Client: What is the target?

Consultant: An acyl carrier protein from Acidobacteriota, or possibly one domain of it. The binder is a nanobody.

Client: Here is the target sequence: MEFSSAVEIGKIPELVQEFFQHVLYGEEPVFISDEATIWDVSMSTTEELIKRCSEYYGTTISLEDFNQPLWQLLRQLNNKRGGI

And the starting nanobody: QVQLVETGGGLVQAGGSLRLSCATSGFLSDLDNLGWYRQAPGKERELVASILRFGPIKYADSVKGRFTISRDNAKNTISLEMNSLKPDDTAVYYCNIRIRGEPPEENWGQGTQVTVSS

This is the structural model for those sequences.
Amino acid sequence: MEFSSAVEIGKIPELVQEFFQHVLYGEEPVFISDEATIWDVSMSTTEELIKRCSEYYGTTISLEDFNQPLWQLLRQLNNKRGGI
Amino acid sequence: QVQLVETGGGLVQAGGSLRLSCATSGFLSDLDNLGWYRQAPGKERELVASILRFGPIKYADSVKGRFTISRDNAKNTISLEMNSLKPDDTAVYYCNIRIRGEPPEENWGQGTQVTVSS
């Protein structure tokens, strides 16, 4: 049995807070592991998540992008937004 | 593949109440993500209420304070108690469950119709 880790997600608390505020419209979960994906923290539809990411970050995100670990998705969103 | 059966819908006057129930073919546990959705004619299906694994509950703004999502793991059921119903709540209601945070399934049941007359 392996324990869940939160090393990578713990390095980006500002990105987590920003994402929950603007895409998930809610409070941060108490715990997010490095293995967690968006699907662990939201029951929103894929279409709604794509729309919210486009509106806030100005970038197109695919279903495949959402299936990666949340910490990787958040770094991707932060890196891809157009210098704003 | 989980089978989902929604019941409890019907015709109700504005201000009334309904309790929807969702029976699942699998065992529910605290590790499951659970949601109730609705789809009105000509609109996209929208999330109404959810219980995430380990307990966090969230509601759409349009239903906060009026709807309550709950689960009974022993009975393998998920419920949506709807109070103070408005005509805008008229829709087909669907439940869904996600094991281990998998992407949304396209396996939806038939849903249960809720019609709120003014």

Where do they meet?

Consultant: Mainly along the target's W39 to T45, where a helix runs into a loop. The nanobody approaches with all three CDRs and part of its framework. Numbering is sequential along each chain, with no antibody scheme. Every structure and binding effect here is computed, not measured. Each round mutates the incumbent, the best design so far, and is compared with it.

Client: We start with L28T and N33Q in CDR1. L28 has no steady contact, while N33 hydrogen-bonds to the target's W39 backbone and lies against its M43. Is the pair expected to increase affinity?

Consultant: No; a decrease is expected, and both are dropped. The variant has no reliable pose, so there are no new contacts to read, and neither mutation can be blamed individually.

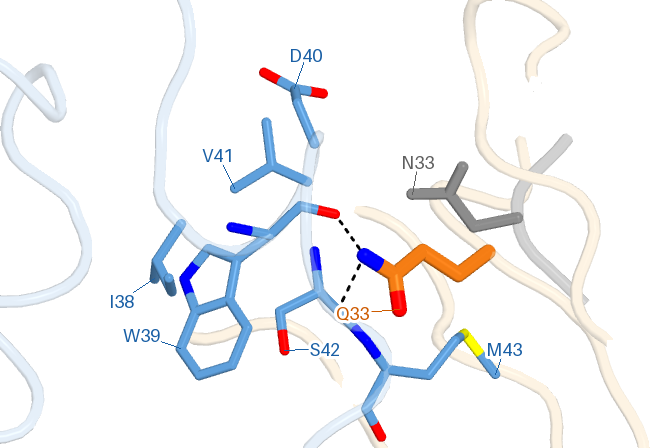
N33Q near target W39 to M43, with the old side chain gray, the new one orange and target residues blue. In every panel, a dashed line is a polar contact in that particular model; the text counts only contacts that most of the models share.

Client: Next, N33Q with L34V and P56R. L34 only grazes the target's M43, and P56 in CDR2 has no steady partner. How is predicted binding affected?

Consultant: It isn't, really, so the incumbent stays. Q33 and V34 keep their predecessors' contacts. R56 forms a salt bridge with target E27 and a hydrogen bond to the E28 backbone. Other contacts come and go, with binder P103 leaving target W39, so gains and losses may cancel.

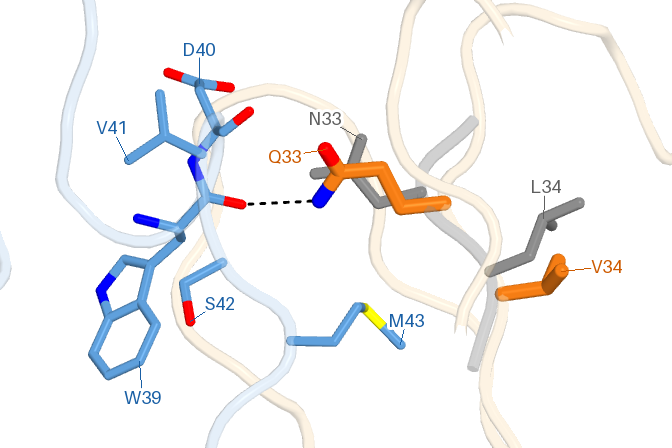
N33Q and L34V beside target W39, D40 and M43.

Client: S50 in CDR2 and R98 in CDR3 both rest against target M43. Do S50Y and R98T make the nanobody bind better?

Consultant: No, it is predicted to bind far worse, with no convincing pose. Tyrosine may crowd the methionine, or threonine may be too short to cover it as arginine does.

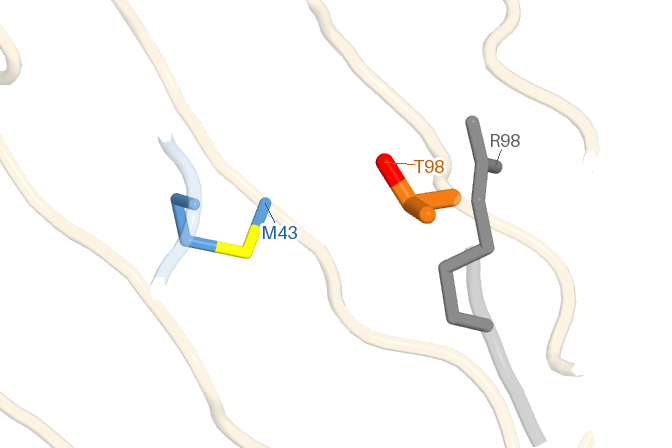
R98T next to target M43.

Client: Binder L52 sits against target V41 and S42, and binder P104 against target W39. Is predicted binding diminished in the L52G, P104I variant?

Consultant: Yes, greatly, and the complex cannot be placed reliably. Glycine removes a nonpolar side chain, while isoleucine gives up a rigid ring suited to lying on tryptophan. Either could matter.

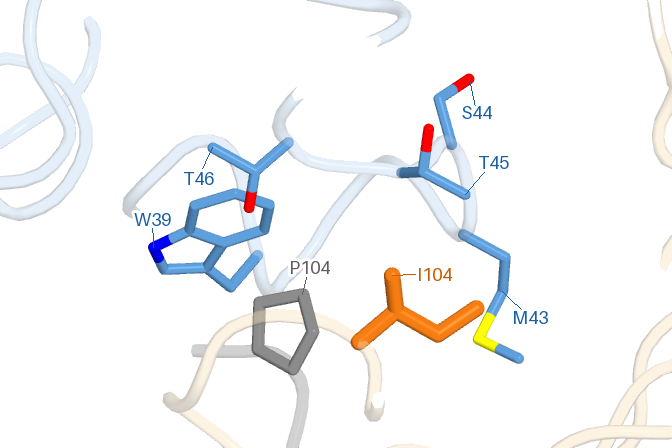
P104I with target W39 and M43 to T46.

Client: Now N33A and L34Q, replacing the asparagine bonded to the target's W39 backbone and the leucine at the edge of its M43. In short, what is the expected effect?

Consultant: Diminished binding, with no dependable pose. Alanine cannot make a side-chain hydrogen bond, and glutamine puts a polar group where a nonpolar one may support the fold. The two effects cannot be separated.

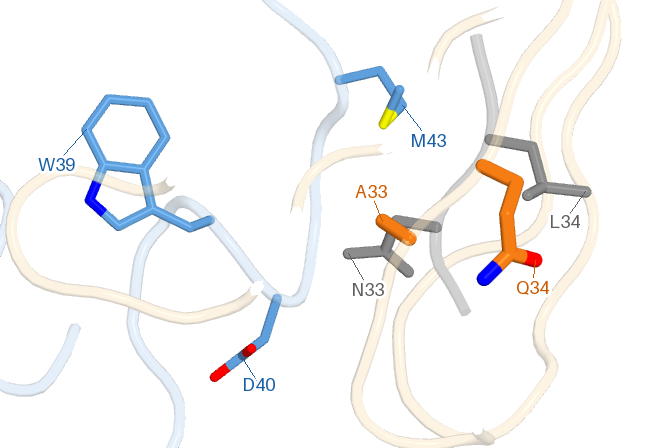
N33A and L34Q near target W39, D40 and M43.

Client: N33 and R98 both touch target M43, and N33 has its bond to W39. Are N33Y and R98F expected to increase affinity?

Consultant: No; a large decrease is expected, and no pose is trustworthy. Aromatic rings often pack well on methionine, but these two may be too bulky here, and they displace flexible polar groups. The starting design is still the incumbent.

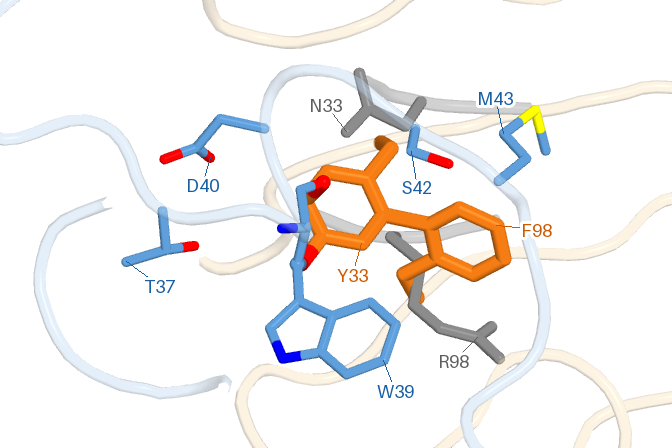
N33Y and R98F around target W39, D40, S42 and M43.

Client: Then K58E, Y59L and P103L. K58 brushes target G26, Y59 has no lasting contact, and P103 lies on target W39. How is predicted binding affected?

Consultant: Positively, and all three enter the new incumbent. L103 packs against target N67, and binder N33 adds a hydrogen bond to the target's D40 backbone. E58 still only brushes G26, and L59 has no steady partner. Leucine's longer reach may help, but no single mutation can claim the gain.

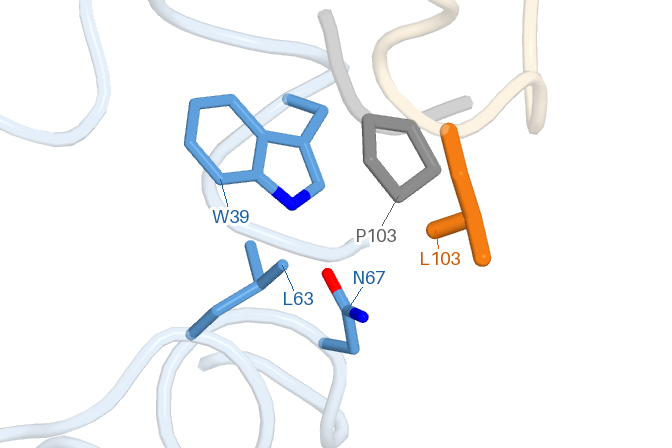
P103L among target W39, L63 and N67.

Client: With L103 now against target N67, does L103Y make it bind better?

Consultant: No, predicted binding stays about the same, and leucine is kept. Tyrosine touches both W39 and N67 on the target. The position seems to have room for a ring without profiting from it.

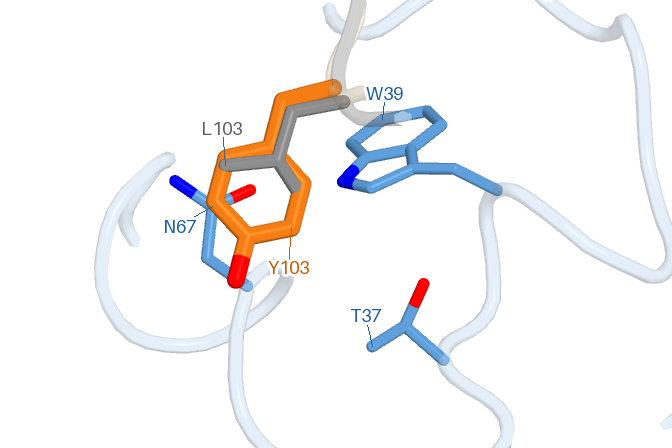
L103Y with target T37, W39 and N67.

Client: L34 still just skims target M43, and I99 in CDR3 has no steady contact. Is predicted binding diminished in the L34V, I99Y variant?

Consultant: No; it is enhanced, and both are carried forward. Neither new side chain gains a contact. However, binder E58 now packs against and hydrogen-bonds to target S42, and binder Y37 packs against M43. The mutations may act indirectly, by adjusting how the binding surface sits.

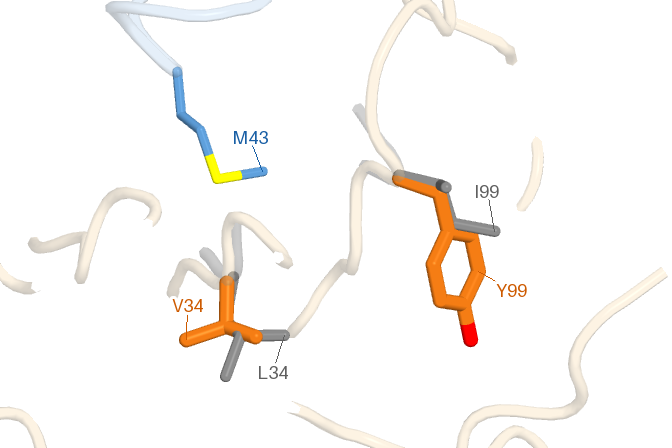
L34V and I99Y, with target M43.

Client: Next are S50A, R53E and R98S. S50 touches target M43, and R53 by now only grazes target D40. R98 hydrogen-bonds to the target's W39 and S42 backbones and packs on W39 and M43. What effect is expected?

Consultant: Greatly diminished binding, with no reliable pose. Serine is probably too short to take over arginine's several jobs, and E53 would put a negative charge near D40. Losing the hydroxyl at binder position 50 may also contribute.

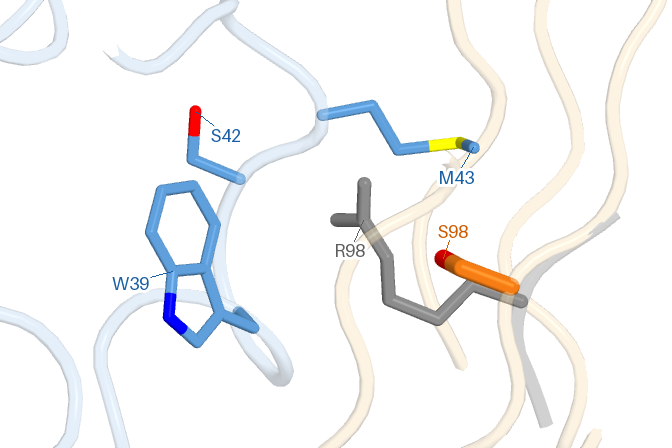
R98S laid onto the incumbent's pose, with target W39, S42 and M43.

Client: L52 rests on target V41 and S42. Is L52Y alone expected to increase affinity?

Consultant: No; a decrease is expected. Y52 keeps those contacts and reaches target M43, with a hydrogen bond to its backbone. But binder E58 loses its bond to S42, and binder L47 leaves target S44. The larger ring seems to gain contacts at its neighbors' expense, so leucine stays.

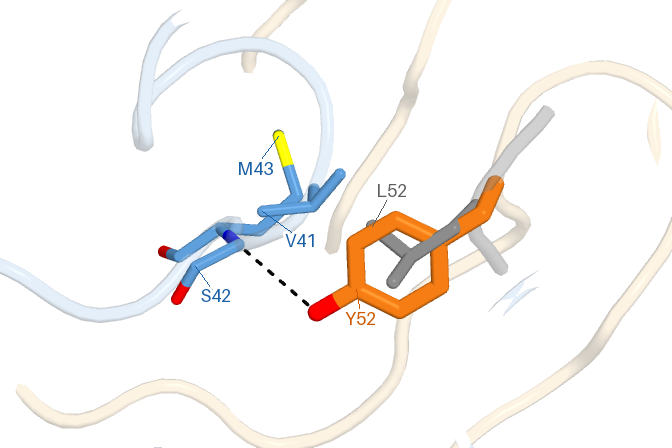
L52Y beside target V41, S42 and M43.

Client: Now N33Q by itself. N33 currently bonds to the target's W39 and D40 backbones and touches M43. How is predicted binding affected?

Consultant: Very positively, making this the incumbent. Q33 keeps the W39 bond and M43 contact, though not the D40 bond. Binder R53 regains a salt bridge with target D40, and the backbone of binder L47 bonds to target E48. There are apparent costs: binder G101 loses a bond to D40, and binder E46 approaches the similarly charged E48.

The longer amide may let the whole interface settle better. N33Q gave no gain in the first two rounds, so its value appears to depend on the surrounding sequence.

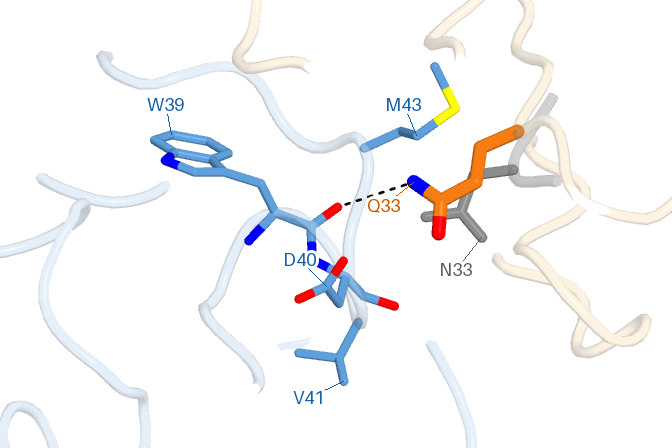
N33Q with target W39, D40, V41 and M43.

Client: Binder V34 is in marginal contact with target M43, as is binder E102 with target W39. Do V34I and E102V make it bind better?

Consultant: No, it is predicted to bind much worse. I34 still skims M43, and V102 has no steady contact. Binder L103 comes off W39, and binder D61 off target Y25. Such small changes at the mutated sites explain little, though altered packing or CDR3 shape could be responsible.

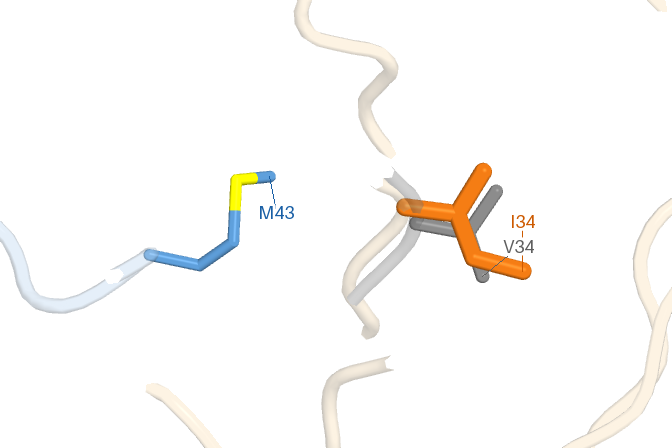
V34I near target M43.

Client: D30 in CDR1 has no regular contact with the target. Is predicted binding diminished in the D30S variant?

Consultant: No, it is essentially unchanged, and the incumbent stays. S30 makes no steady contact either, so the charge here probably matters little.

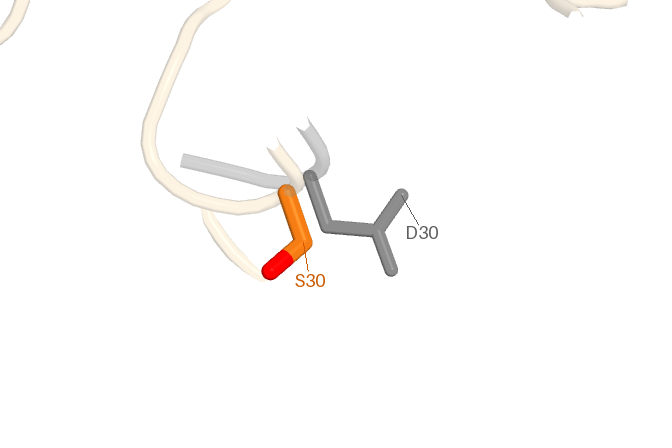
D30S, with no target residue close enough to be drawn.

Client: Now S50I, E58G and R98Q. S50 touches target M43. E58 hydrogen-bonds to target S42 and the M43 backbone, and R98 holds the W39 and S42 backbones while covering W39 and M43. What effect is expected?

Consultant: Sharply diminished binding, with no credible pose. Glycine cannot supply glutamate's hydrogen bonds, glutamine lacks arginine's reach and charge, and isoleucine may crowd M43. Any of these could unseat the target's loop.

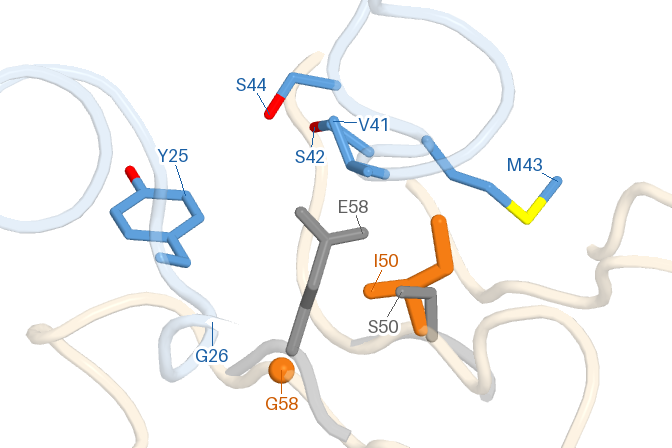
E58G and S50I laid onto the incumbent's pose, with target Y25, G26 and V41 to S44.

Client: E58L alone replaces that glutamate bonded to target S42 and M43. Is it expected to increase affinity?

Consultant: No; a large decrease is expected. L58 merely brushes target L24, Y25 and G26. Binder A60 and D61 lose Y25, and binder L103 loses W39. Leucine is fairly close to glutamate in size but cannot hydrogen-bond through its side chain, which suggests the carboxylate helps anchor the pose.

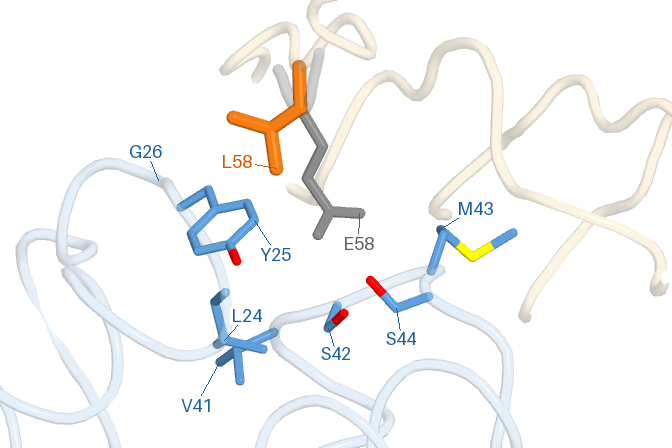
E58L between target L24 to G26 and V41 to S44.

Client: Binder I57 only grazes target G26, and binder I97 only grazes target M43. How is predicted binding affected by I57T and I97V?

Consultant: Very negatively. Neither smaller residue keeps a steady contact, and the pose shifts. Binder Q33 gains a bond to the target's S42 backbone and binder L52 reaches M43, but framework Y37 and L47 lose target T45 and S44. One or both isoleucines may support the shape of the binding surface.

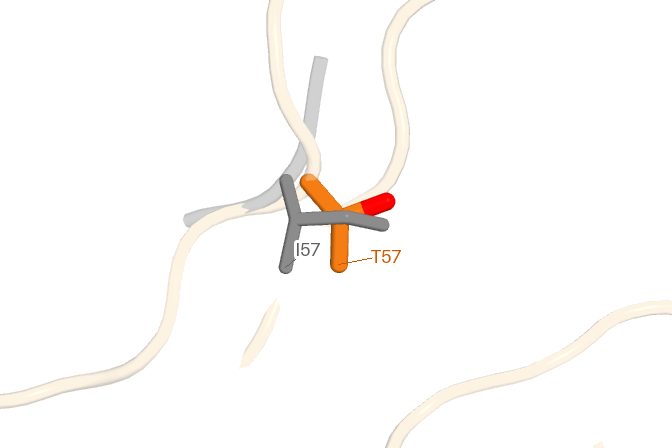
I57T, with the old binder laid onto the new pose and no target residue near enough to be drawn.

Client: L52 still lies on target V41 and S42. Now that the incumbent has Q33, does L52Y make it bind better?

Consultant: No, it is predicted to bind far worse, this time without a reliable pose. Tyrosine loses in both backgrounds, which suggests the ring fits this spot poorly.

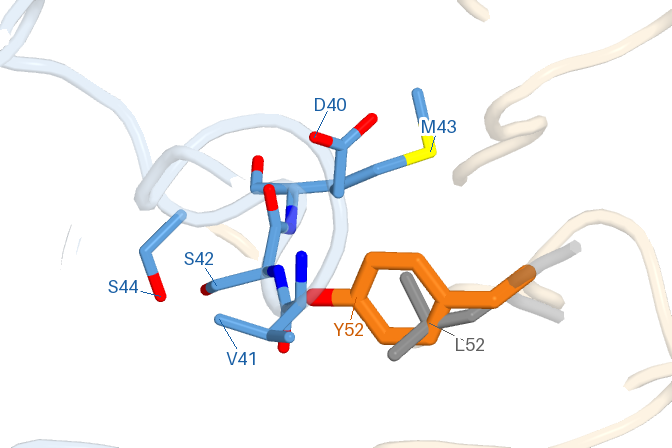
L52Y laid onto the incumbent's pose, with target D40 to S44.

Client: Which design is best overall?

Consultant: The one from round twelve, carrying N33Q, L34V, K58E, Y59L, I99Y and P103L. It is predicted to bind far better than the start, and its modelled interface is confident.

Its sequence is: QVQLVETGGGLVQAGGSLRLSCATSGFLSDLDQVGWYRQAPGKERELVASILRFGPIELADSVKGRFTISRDNAKNTISLEMNSLKPDDTAVYYCNIRYRGELPEENWGQGTQVTVSS

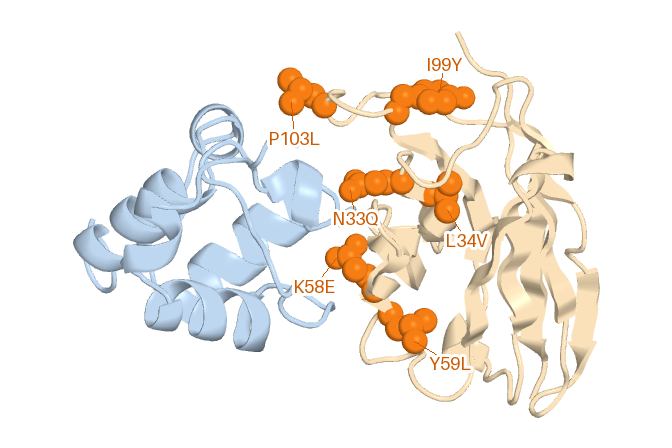
The whole final complex, with the target pale blue, the binder pale orange and side chains that differ from the start as orange spheres.

Client: So what does this target want from a binder?

Consultant: The predictions favor surrounding its M43 while hydrogen-bonding to the exposed backbone from W39 to M43. On the binder, that means polar side chains with reach: glutamine at 33, glutamate at 58 and arginine at 98. Single mutations support the first two. Every variant lacking R98 is predicted to bind far worse, but each has other mutations too.

Around that core, they favor binder Y37, L47 and a small S50 by the target's M43 to T45, leucine at 52 against V41 and S42, and a positive R53 opposite D40. Binder P104 lies on target W39, and leucine or tyrosine at 103 spans W39 and N67. Binder A60 and D61 add contact with target Y25.

They disfavor tyrosine at binder position 52 and leucine at 58. Less certainly, they warn against added bulk around target M43, an acid facing D40, and disturbing binder V34, I57, I97 or E102 just because these hardly touch the target. Extra contacts appear to be worth little if they dislodge the ones holding the target's loop.